Target, an SMI1/KNR4 family protein from Ruminococcus (possibly one domain of it): MNKVIELIQQRSYGAYRLCPPLEEPQLSQAMTMLPNDLLEILKVSNGILELMTHPKANDGKPFVIGSILYPFDEIVSQTKVFNELYAVEGIVFAGNGAGGYFVIRPDGNIYLYEYVGEEGEYYAEDIIGYISKHYG

Starting nanobody: DVQLVESGGGLVQPGGSLRLSCAASESLARFNALAWYRQGPGEQRELVAVINSGDETLYADSVKGRFTISRDNAKNMVYLLMSNLRPEDTAVYYCNRYEKGPWGQGTQVTVSS

In silico complex, binder last:
Amino acid sequence: MNKVIELIQQRSYGAYRLCPPLEEPQLSQAMTMLPNDLLEILKVSNGILELMTHPKANDGKPFVIGSILYPFDEIVSQTKVFNELYAVEGIVFAGNGAGGYFVIRPDGNIYLYEYVGEEGEYYAEDIIGYISKHYG
Amino acid sequence: DVQLVESGGGLVQPGGSLRLSCAASESLARFNALAWYRQGPGEQRELVAVINSGDETLYADSVKGRFTISRDNAKNMVYLLMSNLRPEDTAVYYCNRYEKGPWGQGTQVTVSS
């Protein structure tokens, strides 16, 4: 079991959904682009969804509200947007639900970028740290 | 934080229609989910509608079939089209990032003869 997925299971109390693994042809692209720890998650689950339930909506059934971790195609598209907005090298792997980006920079650490024109703030040393802090 | 500003409220007769707008200060593509909430006099704030990044929608039972949430990423706008309005729809309506961050001032909708 991937350690990030185990942590999400422990922290989310089942308010998540796993996705099919990343497969070719995208897997080859991901291998050239992504840090290894992110790549290994996508090989198990290409994105991880955040769910909600509400007793007076959707017959109480779960509804997808976003991603705990983006699938590869979203990583690519959001990283392009981020690079254009901030002119900073990094890989966007998640959002904070409020317009912020969680970014892995070349130093391997995770930064939160909330406002265009402002510096990113150190958030965590790795994806396990991100899950622990953001979903803890 | 990204600013979300509601507008388009007003006085409307029962059975009427109204479109609410939510302007974002930054690109909507960065949001996982956006929602409309409302709070009537003496009531708790309640969910009205949700739209996720994939444009899937969810509606509270009380408005399903009458209200439509939509988004326009090119204009950085979220909309709530309200049709067949009833007096019980009278409330301050809020746009928010699905239960995250601070609430704005909202926009008043009053349904009255």
């Amino acid at each position: 079991m991937n350690k990030v997925i185990e942590l999400i299971q422990q922290r989310s109390y089942g308010a998540y959904r796993l996705c099919p693994p990343l497969e070719e042809p995208q897997l080859s692209q991901a291998m050239t682009m992504l840090p290894n720890d992110l790549l290994e998650i996508l090989k198990v689950s290409n994105g991880i969804l955040e769910l909600m339930t509400h007793p007076k909506a959707n017959d109480g059934k779960p509804f997808v509200i976003g991603s705990i971790l983006y699938p590869f195609d979203e990583i690519v598209s959001q990283t392009k947007v981020f690079n254009e907005l901030y002119a900073v090298e990094g890989i966007v792997f998640a959002g904070n639900g409020a317009g912020g980006y969680f970014v892995i920079r070349p130093d391997g650490n995770i930064y939160l970028y909330e406002y265009v024109g402002e510096e990113g703030e150190y958030y965590a040393e790795d994806i396990i740290g991100y899950i622990s802090k953001h979903y803890g | 934080d990204v600013q979300l500003v509601e507008s388009g409220g007003g006085l409307v007769q029962p059975g009427g229609s109204l479109r609410l707008s939510c302007a974002a200060s930054e690109s909507l593509a960065r949001f996982n989910a956006l929602a409309w909430y409302r709070q009537g006099p003496g009531e708790q704030r309640e969910l009205v509608a949700v739209i996720n990044s994939g444009d899937e929608t969810l509606y509270a039972d009380s408005v399903k079939g009458r209200f439509t949430i939509s988004r326009d990423n090119a204009k950085n706008m979220v909309y709530l089209l309200m049709s067949n309005l009833r007096p019980e729809d009278t409330a301050v309506y809020y746009c928010n990032r699905y239960e995250k961050g601070p609430w704005g001032q909202g926009t008043q909708v009053t349904v009255s003869s």

The starting nanobody lies across a target strand carrying F63, V64 and I65, and reaches the loops around K56 and A98. Structures and binding outcomes here are computed predictions, not assay measurements. Numbering is sequential along each chain, with no antibody scheme. All changes are to the nanobody, and each candidate is compared with the baseline, the best design so far.

What does N32Q/L58Y do? N32 in CDR1 rests against target G66, and L58 in CDR2 against target A57, N58 and F63.

Result: A predicted loss, so the starting design remains the baseline. The candidate cannot be placed reliably. Both side chains grow, which may crowd the interface, but either could be responsible.

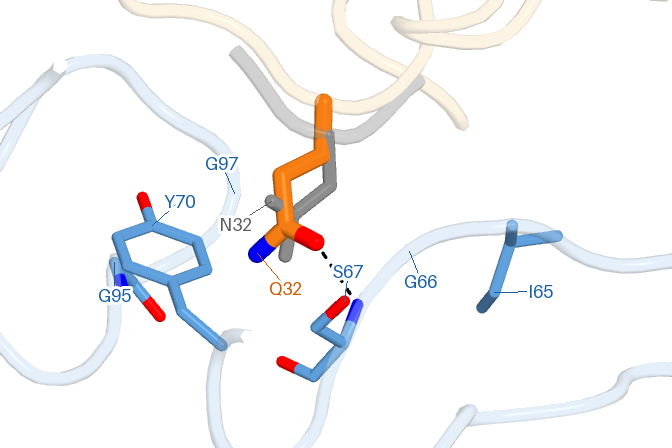
N32Q near target G66 and G97, with the old side chain gray, the new one orange and target residues blue. These views use one predicted model apiece and draw its polar contacts as dashes; the description keeps to bonds found in a majority of the models.

How does A29L/Y98L fare? A29 in CDR1 has no consistent target contact, while Y98 in CDR3 lies against target M52 and I65.

Result: Predicted affinity rises, and both changes enter the baseline. L29 grazes target Q78, and L98 keeps the I65 contact. Leucine may fit this nonpolar patch better than tyrosine, though the credit cannot be divided.

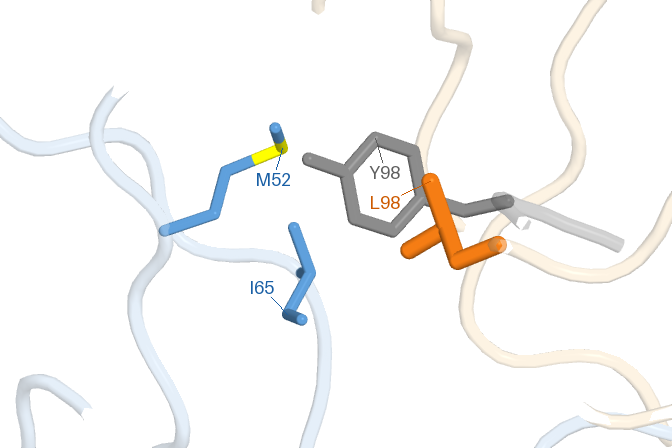
Y98L beside target M52 and I65.

What follows from L29Y/R30H in CDR1? L29 brushes target Q78. R30 contacts target G99 and Y101 and hydrogen-bonds to the G99 backbone.

Result: Predicted affinity is essentially level, and the baseline stands. Y29 still only skims Q78. H30 keeps both neighbors but hydrogen-bonds to Y101 instead, so one polar contact may replace the other.

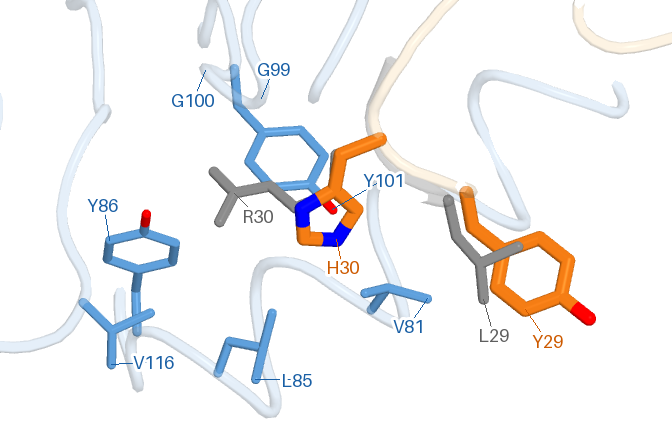
L29Y/R30H near target L85, G99 and Y101.

What is the effect of N52T? This CDR2 asparagine sits against target F63 and hydrogen-bonds to the backbone of target V64.

Result: A large predicted loss, and N52 stays. No dependable binding arrangement emerges. Threonine is also polar, but it is shorter and branched, and probably cannot make the same bond to the strand.

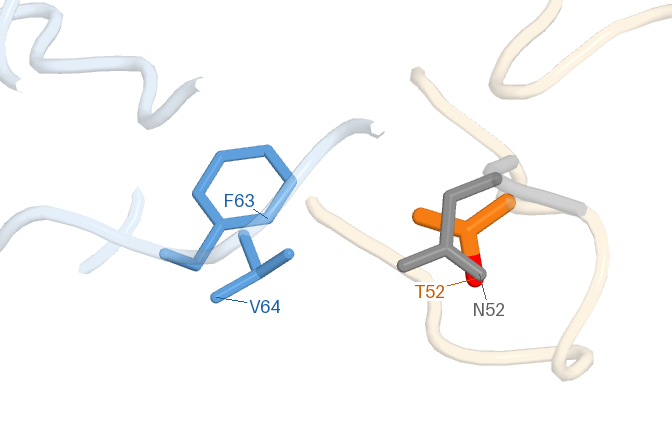
N52T beside target F63 and V64.

What happens with S53R? S53 in CDR2 makes no lasting contact with the target.

Result: The baseline takes up R53 with a predicted gain. Arginine forms a salt bridge with E74 on a target helix. Its length and positive charge likely engage a partner beyond serine's reach.

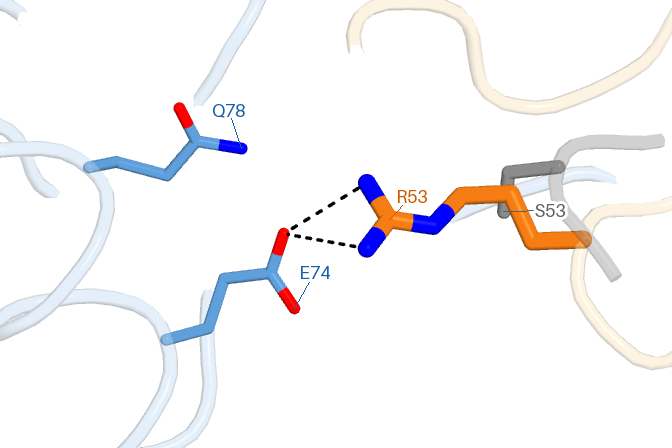
S53R near target E74 and Q78.

How does A33M fare? A33 in CDR1 nestles against target I65.

Result: Predicted affinity falls sharply, so alanine is retained. The nanobody's position becomes uncertain. Methionine is chemically suited to an isoleucine neighbor, but there is probably too little room for it.

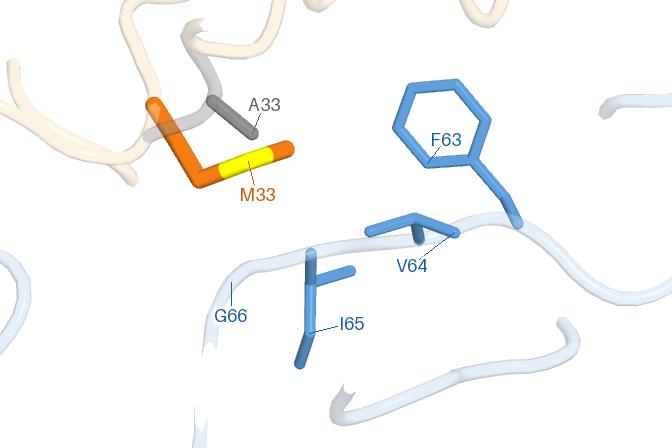
A33M beside target I65 and G66.

What does E56M/K100R do? E56 in CDR2 leans on target F63. K100 in CDR3 contacts target G97 and forms a salt bridge with target E50.

Result: The pair brings a predicted loss and is dropped. M56 still meets F63. R100 keeps the lysine's contacts, adding target A98 and a hydrogen bond to the target N96 backbone. These contacts do not explain the decline.

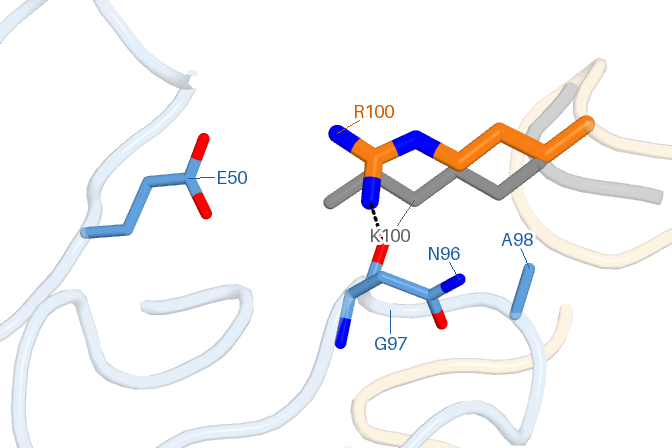
K100R near target E50, N96, G97 and A98.

What comes of N32D? N32 lies against target G66, and the change adds negative charge at nearly constant size.

Result: Predicted affinity rises, and D32 joins the baseline. It keeps G66 and now meets target G97, with a hydrogen bond between their backbones. Better seating of CDR1 may outweigh the like charge of nearby target E50.

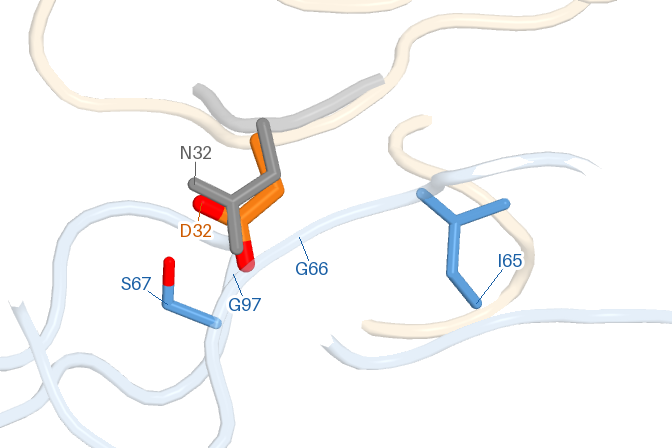
N32D near target G66, S67 and G97.

What is the effect of R30S/E56F? R30 touches target G99 and hydrogen-bonds to its backbone, while E56 contacts target F63.

Result: A large predicted loss leaves the baseline as it is. The modelled complex is too uncertain to read. Serine may be too short to replace arginine, or phenylalanine too bulky beside F63.

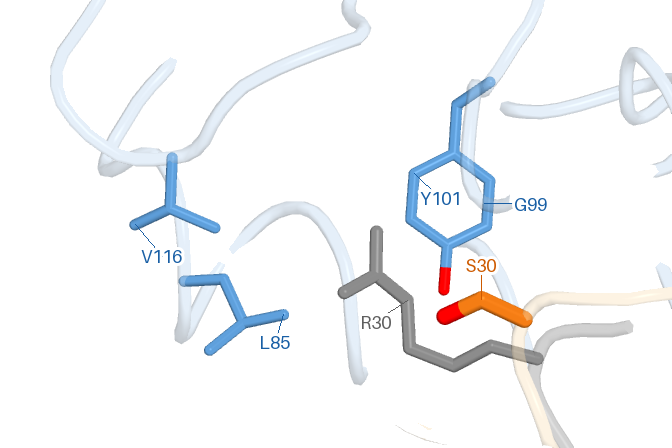
R30S near target G99, Y101 and V116.

How does D32S/N52Y fare? D32 meets target G66 and G97, sharing a backbone hydrogen bond with the latter. N52 contacts target F63 and bonds to the target V64 backbone.

Result: Predicted affinity falls steeply, with no reliable placement, and neither change is kept. Removing N52's amide is a plausible cause, given N52T, but D32S may contribute.

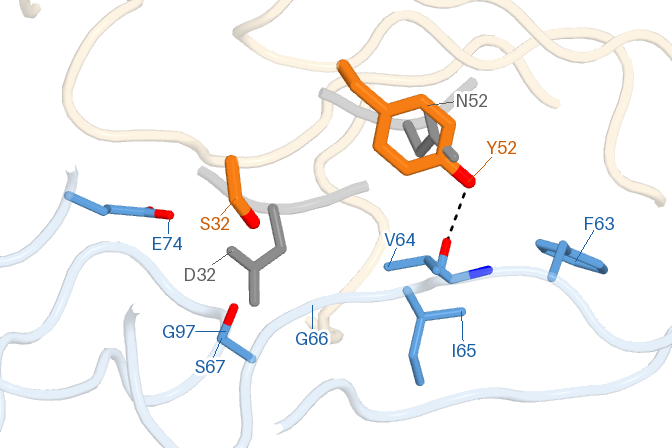
D32S/N52Y near target F63, V64, G66 and G97.

What happens with N52S/E56I? Both original residues touch target F63, and N52 also hydrogen-bonds to the target V64 backbone.

Result: This candidate is set aside after a large predicted loss. It has no well-defined position on the target. Small, branched and aromatic replacements for N52 now all accompany losses, suggesting a need for asparagine's geometry, although only threonine is tested alone.

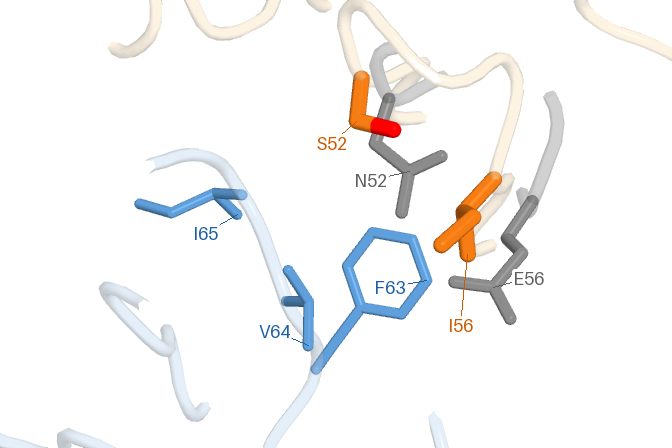
N52S/E56I beside target F63, V64 and I65.

What does L58A/Y59L do in CDR2? L58 contacts target A57, N58 and F63, and Y59 lightly brushes target K56, A57 and N58.

Result: A predicted gain carries both changes into the baseline. A58 retains target N58 and F63, and L59 forms a backbone-to-backbone hydrogen bond with N58. Framework residue D61 gains contact with target A57 and hydrogen bonds to the backbones of target N58 and D59. The smaller pair may let this target loop settle closer, offsetting loss of the salt bridge from K100 to target E50.

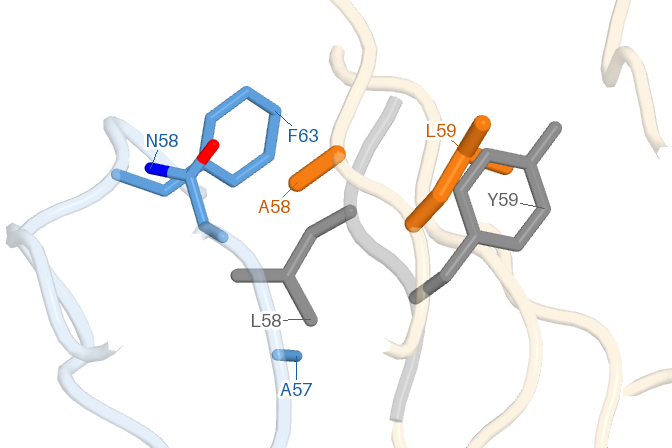
L58A/Y59L near target A57, N58 and F63.

What follows from R53M/R97F? R53 forms a salt bridge with target E74. R97 in CDR3 rests on target A98 and hydrogen-bonds to its backbone.

Result: Predicted affinity falls, and both arginines stay. M53 only grazes target E74 and Q78, and F97 target G97. Hydrogen bonds from D32 to target G97 and from D61 to target N58 also disappear. Nonpolar side chains cannot reproduce the arginines' polar bonds, a likely cause, though their shares are unknown.

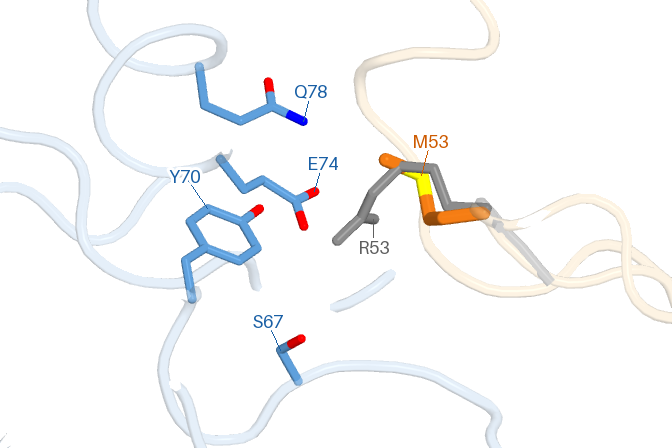
R53M near target E74 and Q78.

How does F31L/A33G fare in CDR1? F31 covers target A98 and G99. A33 contacts target I65, and their backbones share a hydrogen bond.

Result: The predicted loss is large, and the baseline holds. L31 reaches only A98, while G33 keeps the backbone bond without the packing. R97 gains contact with target G97 but loses its bond to A98, and D61 loosens its hold on the target loop. Reduced nonpolar contact or glycine's flexibility may be responsible.

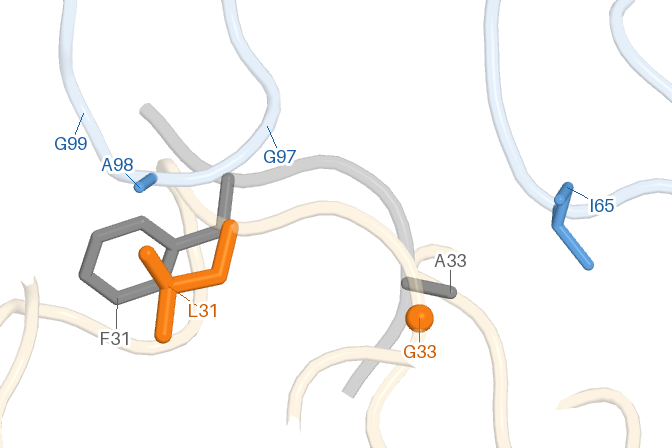
F31L/A33G near target I65, A98 and G99.

What is the effect of R30T? R30 lies against target G99 and hydrogen-bonds to it through both backbone and side chain.

Result: Predicted affinity falls sharply, so R30 remains. T30 keeps the contact and backbone bond but loses the side-chain bond. L29 also loses a hydrogen bond to target Q78, and F31 its contact with G99. Together with the histidine and serine candidates, this suggests that position 30 needs a polar side chain with enough reach.

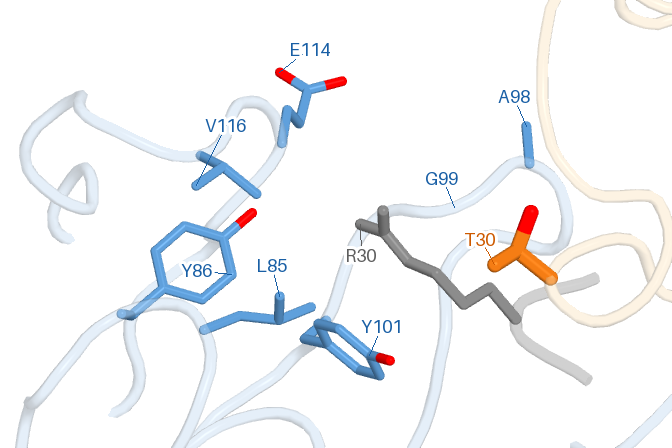
R30T near target A98, G99 and Y101.

What comes of V50I? V50 in CDR2 sits against target F63.

Result: There is no appreciable predicted change, and V50 is kept. I50 adds contact with target M52, while D61 loses contact with target A57 and its bond to target N58. These effects may cancel.

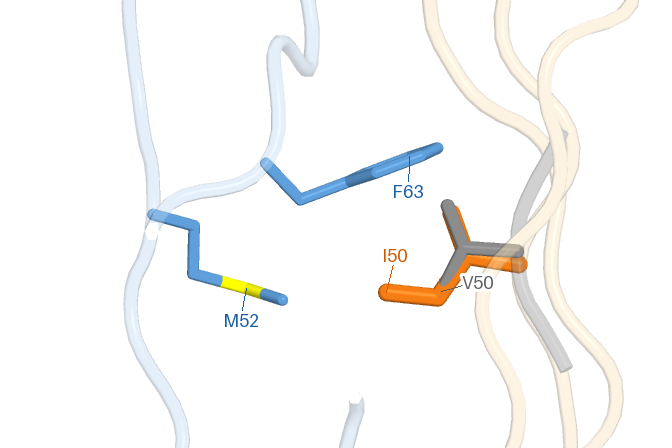
V50I beside target M52 and F63.

The best design carries A29L/N32D/S53R/L58A/Y59L/Y98L, with a confidently modelled interface and a large predicted gain over the start: DVQLVESGGGLVQPGGSLRLSCAASESLLRFDALAWYRQGPGEQRELVAVINRGDETALADSVKGRFTISRDNAKNMVYLLMSNLRPEDTAVYYCNRLEKGPWGQGTQVTVSS

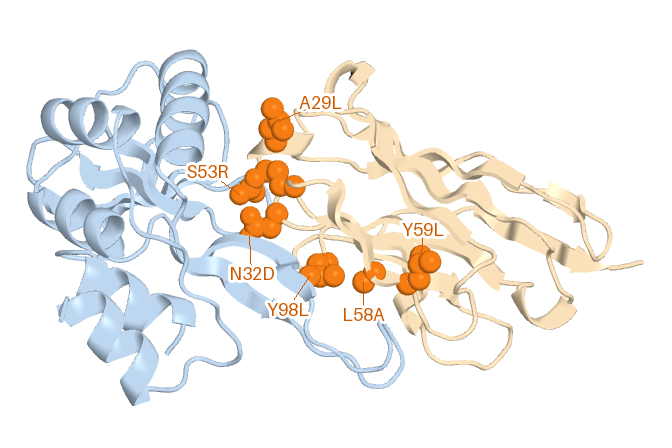
The whole final complex, with the target pale blue, the nanobody pale orange and side chains that differ from the start as orange spheres.

For this target, the predictions favor a close fit along the F63 to G66 strand. That means asparagine at nanobody position 52 to bond with the target V64 backbone, and alanine at 33 against target I65. Valine or isoleucine at 50 and leucine at 98 suit the nonpolar patch around target M52, F63 and I65.

At the target's G97 to G99 loop, they favor aspartate at nanobody position 32 and a far-reaching hydrogen-bond donor at 30, with F31 and R97 best retained on the evidence of paired changes. Arginine at 53 complements target E74. Alanine at 58 with leucine at 59 appears to help the nanobody backbone and D61 engage the target loop around N58.

The predictions argue against bulk at nanobody position 33, short side chains at 30, replacing N52, and making both 53 and 97 nonpolar.